Designing a minibinder against a 3-keto-5-aminohexanoate cleavage protein

Target, from Halorubraceae: MASLDMGPLNRYDRLTSENTRELVASLHAEMKERGIKPELEVFNDGHLNESLAILDDLDGPPYLNFLFGGGTTSPPHPRNLINRVAALPEGVEFNVIGFGPHQLPMTTQSLLLGGHVRVGLEDNRYYERGELATNEQLVARAARIAEELGRPVATPDQTRELLGLRGR

Starting binder, 85 residues: HRRRRRRVVVILLLERNDDDDTSTVTAIVSSDDGDETIEIIIDDDDGDGSTAAVLAKAAKALNERFPDADISFDLYPLFRRRRRR

This is the structural model for those sequences.
Amino acid sequence: MASLDMGPLNRYDRLTSENTRELVASLHAEMKERGIKPELEVFNDGHLNESLAILDDLDGPPYLNFLFGGGTTSPPHPRNLINRVAALPEGVEFNVIGFGPHQLPMTTQSLLLGGHVRVGLEDNRYYERGELATNEQLVARAARIAEELGRPVATPDQTRELLGLRGR
Amino acid sequence: HRRRRRRVVVILLLERNDDDDTSTVTAIVSSDDGDETIEIIIDDDDGDGSTAAVLAKAAKALNERFPDADISFDLYPLFRRRRRR
Repeated sequence: MASLDMGPLNRYDRLTSENTRELVASLHAEMKERGIKPELEVFNDGHLNESLAILDDLDGPPYLNFLFGGGTTSPPHPRNLINRVAALPEGVEFNVIGFGPHQLPMTTQSLLLGGHVRVGLEDNRYYERGELATNEQLVARAARIAEELGRPVATPDQTRELLGLRGR
Repeated sequence: HRRRRRRVVVILLLERNDDDDTSTVTAIVSSDDGDETIEIIIDDDDGDGSTAAVLAKAAKALNERFPDADISFDLYPLFRRRRRR
């Protein structure tokens, strides 16, 4: 799977994505040609709207990454994730990425709502205020929370079924 | 040429091995160069055998395997079925 930014993205002092609707369609078509399943990157409600507009064009179950915090993107408020999930039709999978101190609360909320989680040092350097993390710590914490909520981590066979993946 | 740090996203998947005290972590690594699947056998003799302990050991092994990469980890917890309303 590979990232597909669902629209233009302003990150503080520069554009990090200039994806018009036409460019997104062209990139998606190239991904299909190469047998690559897109992860739809959703930084704001406009990107959500663009994602929902192409659901019927996706191969297999749609997979959306919701990103919160970090500059001019969606505020990491719990209500914002609830609103996005409420907009999803059945059969849409979602993952949550929170930047910096928002990684823990936003991924925990994703688990409560039936979604997936992304953790790691790329998005967050601290385990808690004033304490640098390791990837081991961040992964272990996410796994403990998932287990306490009765959501065991998937096996390879379960993941192929979940994502609709056939041969790579 | 100046090299960029490679970005990788790793999906961590877990199977318990019934025959011994090991677990197999399957890591699906996605990067600009394509996808790669790595199986990591985790022997948790000195741990509590929890999923968290197993996946932490796998994350450490992956950090060591990709020392020049920025790594993110995706966990896919199973959704509990809602059978009754």

The site includes a target strand at H116 to V119, a helix from N135 to E147, and a loop at G150 to T155 leading into another helix. The binder's fourth strand pairs with the target strand, its first helix lies against the N135 helix, and its first strand and the loop after the fourth reach the region around target A154. All structures here are computed, and each effect comes from a model's score for the interface, not from a measurement. Every swap is in the binder and is made on the best design so far.

1. A52L and K60N change the first helix, where A52 packs on target A140 and R144, and K60 on target E136. Predicted affinity is far lower, and the starting design stays. The model cannot place the binder reliably, so new contacts are unknown. Leucine may be too large for the space between the helices, though neither swap is tested alone.

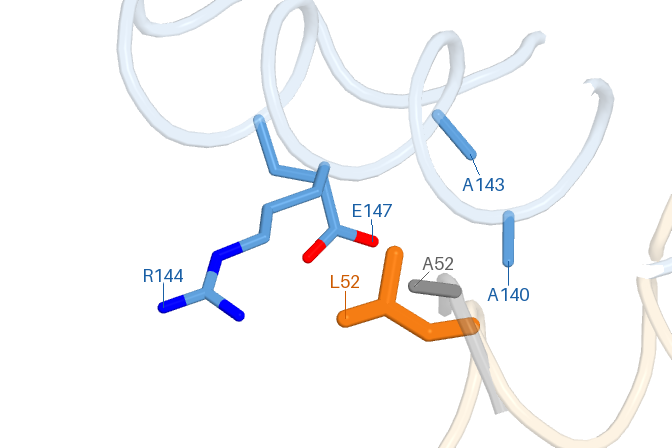
A52L near target A140, A143, R144 and E147, with the old side chain gray, the new one orange and target residues blue. Each close-up shows one of several predicted models, with close polar atoms joined by dashes; only those that persist from model to model count as bonds in the text.

2. R7W replaces a first-strand arginine that forms a salt bridge with target E122. F73A shortens a fourth-strand residue that packs on target N135 and V139. The pair is predicted to weaken binding greatly and is dropped. No dependable bound structure emerges, plausibly because a charge pair and a large nonpolar contact disappear together.

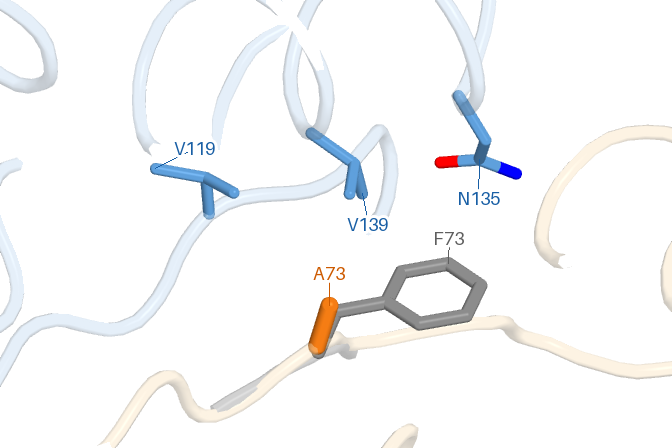
F73A with target V119, N135 and V139.

3. V9Q alters a first-strand valine resting on target R118. Y76F removes the hydroxyl from a loop tyrosine that hydrogen bonds to target Y63 and packs on Y63, H116 and T159. This variant is superior by the score and becomes the best design so far. Q9 only grazes the target, while F76 keeps the ring's packing and adds target L163. Binder I71 gains a backbone hydrogen bond to target E122. The partly nonpolar pocket may prefer phenylalanine, but either swap could be responsible.

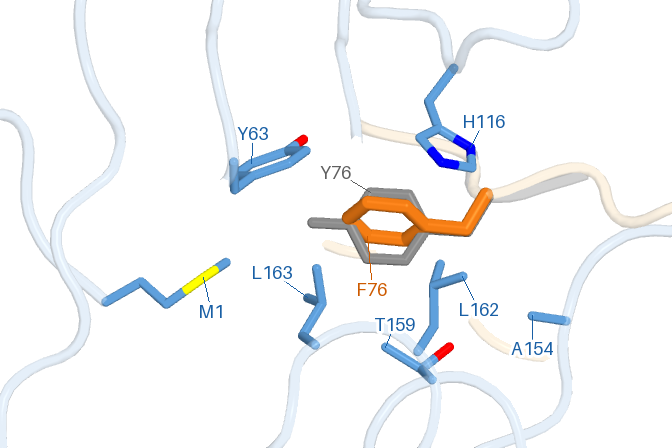
Y76F among target Y63, H116, T159, L162 and L163.

4. L12Y enlarges a first-strand leucine that touches target V139. L78M changes a loop leucine lying on target A154, Q158 and L162. Predicted affinity is much lower, so neither is kept. M78 retains the contacts, but Y12 makes little contact and binder L14 loses its backbone bond to target A154. The larger ring may displace the first strand.

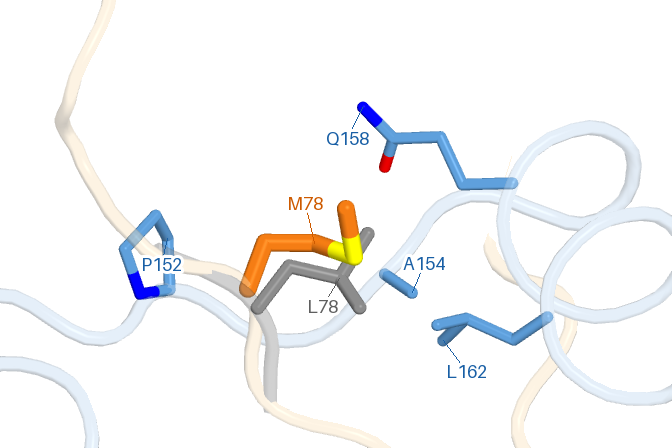
L78M with target P152, A154, Q158 and L162.

5. Q9V restores valine where glutamine grazes target E39 and R118. E15D shortens a first-strand glutamate that packs on target T155 and P156, close to D157. The variant is inferior by the score and is set aside. V9 returns to target R118, D15 loses P156, and binder I71 and S72 lose their contacts with E122. Weaker strand pairing may contribute.

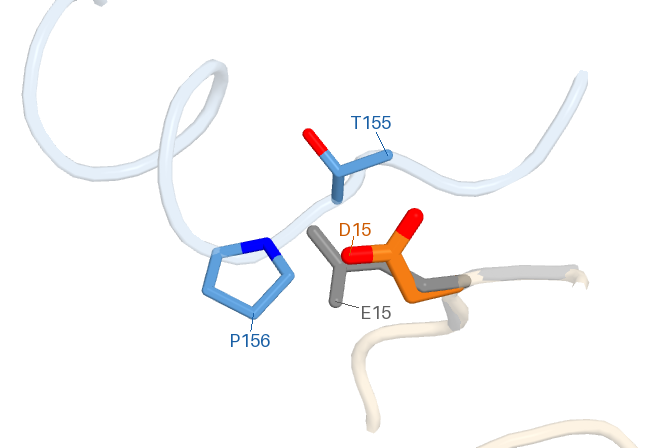
E15D beside target T155 and P156.

6. F73Y and F76Y each add a hydroxyl, one to the ring on target N135 and V139, the other to the ring on target Y63, H116, T159 and L163. Together they are predicted to weaken binding, and both phenylalanines stay. The contacts are unchanged and offer no explanation. Burying hydroxyls without good partners is one possible cost.

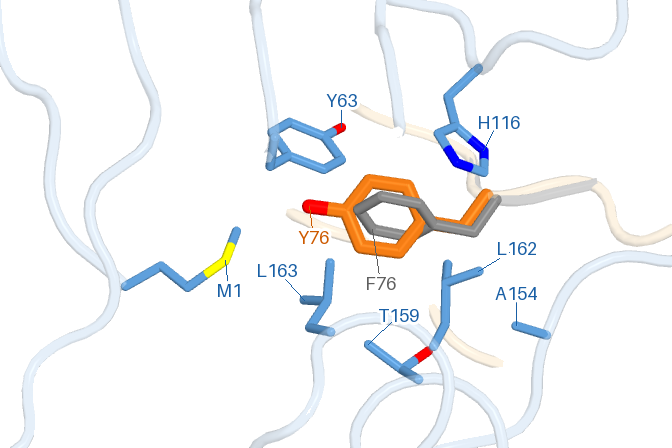
F76Y among target Y63, H116, T159 and L163.

7. D74T replaces a fourth-strand aspartate that pairs with target R118 and hydrogen bonds to N95, but sits near the like-charged E39. P77A replaces a loop proline packed on target L111, H116, A146 and R151. Predicted affinity is higher, and both swaps are carried forward. T74 makes only faint contact, while A77 packs less but gains a backbone hydrogen bond to target H116. Alanine has the backbone NH that proline lacks, and threonine suits strands and avoids repelling E39. Either could outweigh the lost salt bridge.

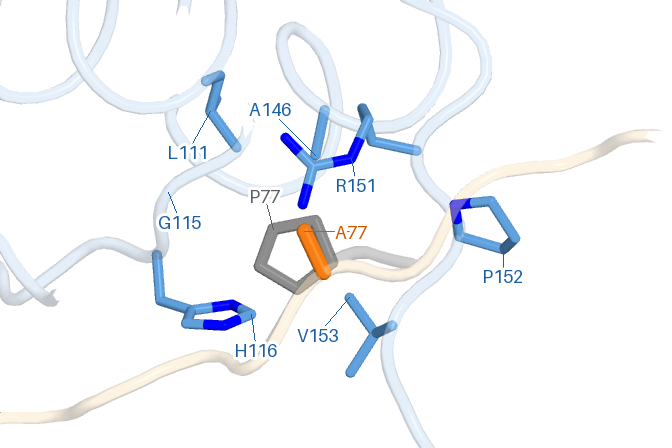
P77A with target L111, H116, A146 and R151.

8. T51E changes a first-helix threonine on target V153, and F79Y a loop phenylalanine on target G114 and R151. Predicted affinity is about the same, so the best design so far stands. E51 hydrogen bonds to the backbone of target V153 but approaches the acidic E147, effects that may cancel. Y79 keeps only the R151 contact.

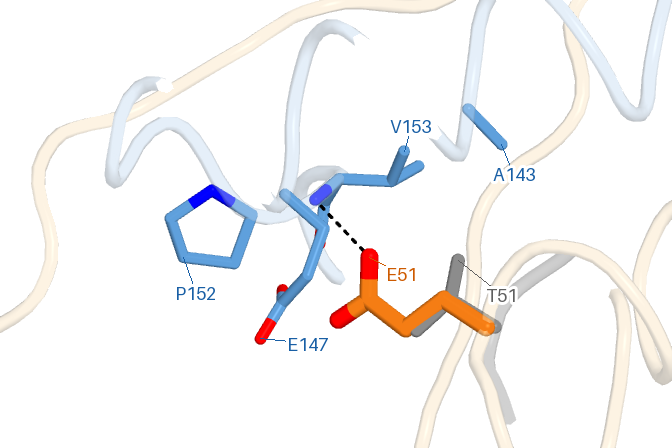
T51E near target E147, P152 and V153.

9. R2H changes a residue near the N terminus with no lasting target contact, and F79Y again alters the ring on target G114 and R151. The score is essentially level, and neither is adopted. H2 stays clear of the target and Y79 again loses G114, suggesting that this contact matters little.

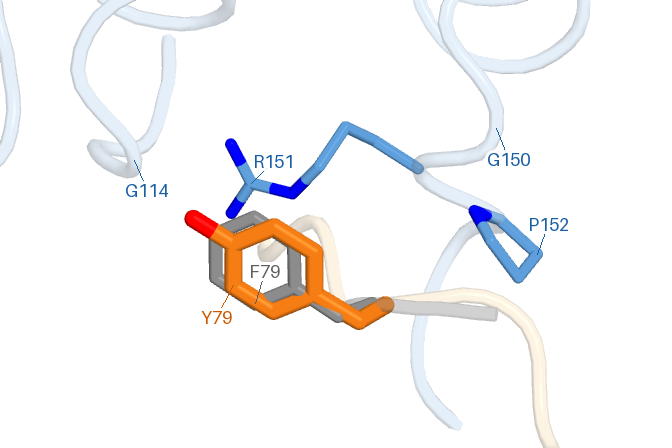
F79Y near target G114, G150 and R151.

10. L13I changes a first-strand leucine on target P156 and T159. S72V replaces a fourth-strand serine that touches target R118 and hydrogen bonds to E122. The variant is inferior by the score and is discarded. I13 adds target T155, but V72 loses the hydrogen bond, and binder I71 loses its backbone bonds to target L121 and E122. Serine may help hold this end of the strand in place.

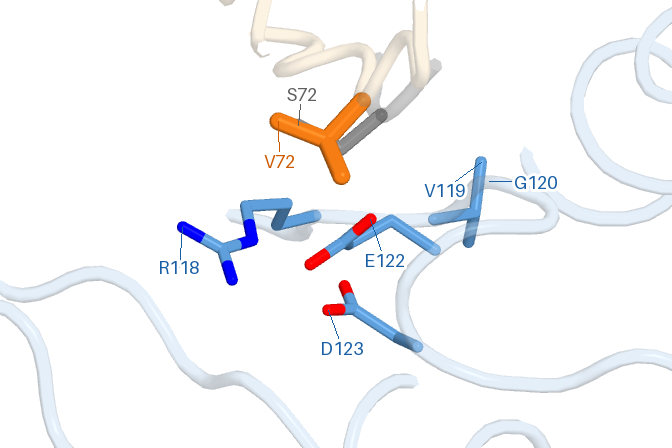
S72V with target R118, G120 and E122.

11. R4H, in the N-terminal loop, and D35E, in the third strand, change residues with no persistent target contact. Predicted affinity holds steady, and the swaps are not kept. E35 merely brushes target M1, so both positions appear peripheral.

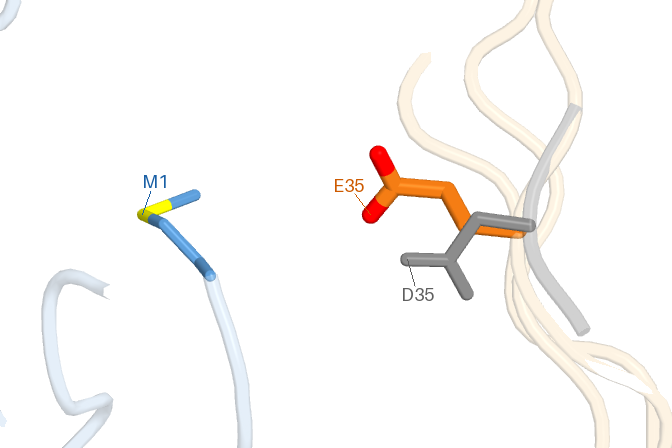
D35E near target M1.

12. K60A trims the lysine on target E136. D70Y replaces a fourth-strand aspartate that touches target E122 and forms a salt bridge with R125. The score hardly moves, and the earlier residues stay. Both new side chains keep the packing, but the salt bridge is gone. Neither charge seems essential, which points tentatively to A52L as the problem in variant 1.

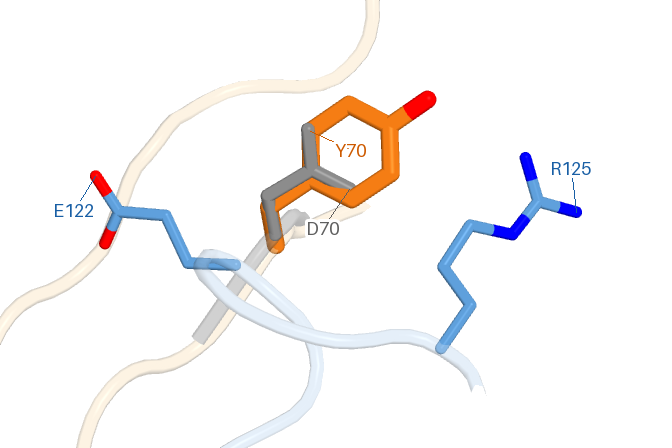
D70Y with target E122 and R125.

13. L13K puts a charge on the residue facing target P156 and T159. L75I reshapes a fourth-strand leucine packed on target V117, A142 and A143. Binding is predicted to be about unchanged, and neither is retained. K13 keeps both contacts and adds T155, probably using its long hydrocarbon stem. I75 shifts its packing to target V153 while preserving its backbone bond to V117.

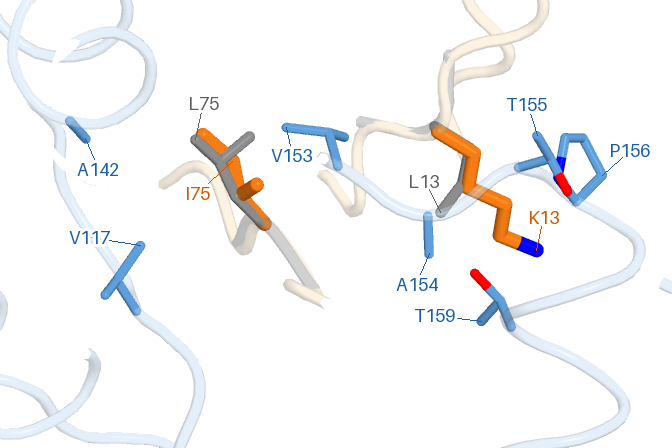
L75I and L13K with target V117, A142, V153, P156 and T159.

14. S72K replaces the serine bonded to target E122, and F76Y alters the ring that now also reaches target L162. The pair is predicted to weaken binding sharply and is rejected. Y76 keeps the ring's contacts. K72 forms a salt bridge with target E122 but lies near the positive R118, and binder I71 again loses both backbone bonds. As with valine, a larger residue at 72 may disturb the pairing, and the hydroxyl at 76 may add to the cost.

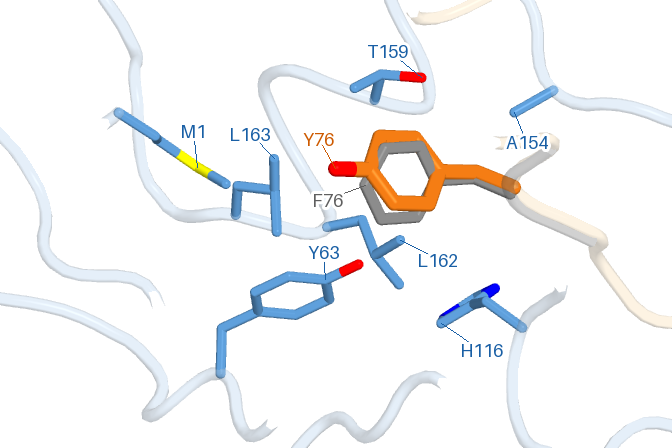
F76Y among target Y63, H116, T159, L162 and L163.

15. F76G removes the ring from the pocket at target Y63, H116, T159, L162 and L163. R80Y replaces a loop arginine that pairs with target E147 and makes a backbone bond to G150. This variant is far inferior by the score and goes no further. G76 keeps only its backbone bond to target A154, and Y80 trades its polar contacts for packing on G114 and R151. The emptied pocket is a likely cause, though R80Y may share the blame.

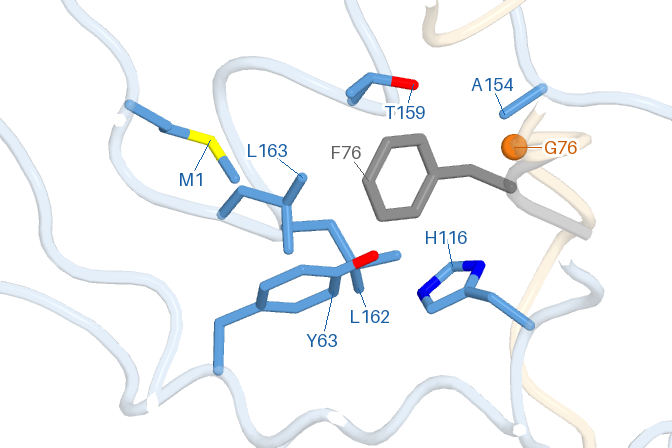
F76G with target Y63, H116, A154, T159, L162 and L163.

16. I71F and T74I change the fourth strand, where I71 makes backbone bonds to target L121 and E122, and T74 lightly touches R118 and its neighbors. Predicted affinity stays similar, so neither is carried forward. F71 keeps both bonds and I74 packs on target R118. Position 71 seems to act mainly through its backbone.

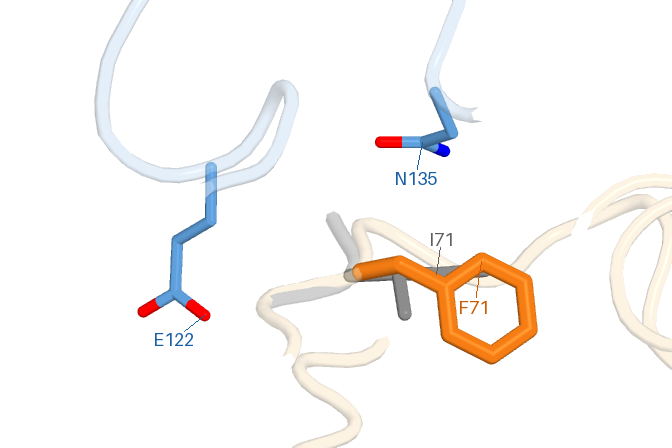
I71F near target E122 and N135.

17. T51D changes the threonine on target V153, and A56F enlarges a first-helix alanine that skims target E136 and A140. The score shows no real difference, and the best design so far remains. F56 packs on target E136, Q137 and A140, while D51 loses V153 and sits near the like-charged E147. A gain and a loss may offset each other.

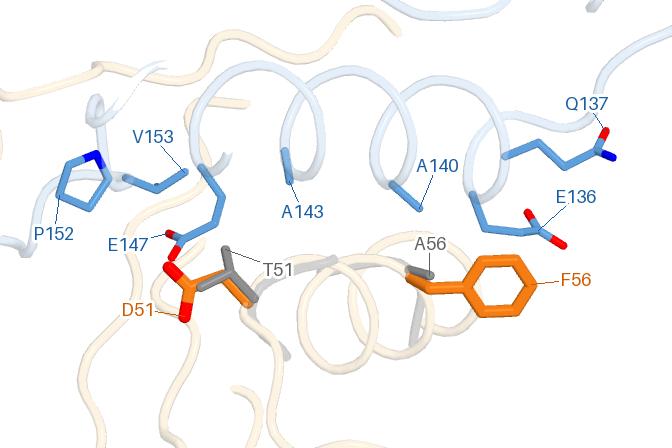
T51D and A56F with target E136, Q137, A140, E147 and V153.

The overall best is variant 7, which carries V9Q, D74T, Y76F and P77A. Its interface is modelled with confidence, and its predicted affinity is higher than the start's.

Final sequence: HRRRRRRVQVILLLERNDDDDTSTVTAIVSSDDGDETIEIIIDDDDGDGSTAAVLAKAAKALNERFPDADISFTLFALFRRRRRR

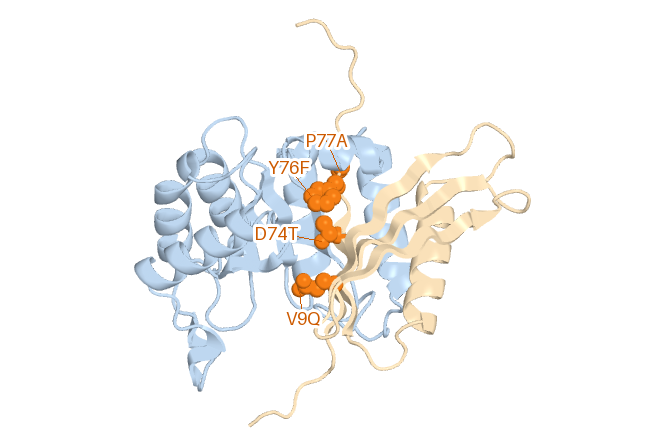
The final complex, with the target pale blue, the binder pale orange and the side chains that differ from the start as orange spheres.

The predictions favor a binder whose residues 71 to 80 make a run of backbone hydrogen bonds, first to target E122, L121, V119 and V117, then to H116, A154, R151, P152 and G150. Along this run they favor a small, polar serine at 72, phenylalanine at 73 against target V139, an aliphatic residue at 75, and phenylalanine at 76 in the pocket between target Y63 and L163. An uncharged residue at 74 and alanine at 77 are favored as a pair. Binder positions 2, 4, 35, 51, 60, 70 and 79 appear tolerant.

The predictions argue against larger residues at binder 12, 52 or 72, against adding a hydroxyl to or removing the rings at 73 and 76, and against swaps that disturb the backbone pairing. Binder R7 and R80, which pair with target E122 and E147, are safest left alone. Because the swaps come in pairs, each preference at a single position remains an inference.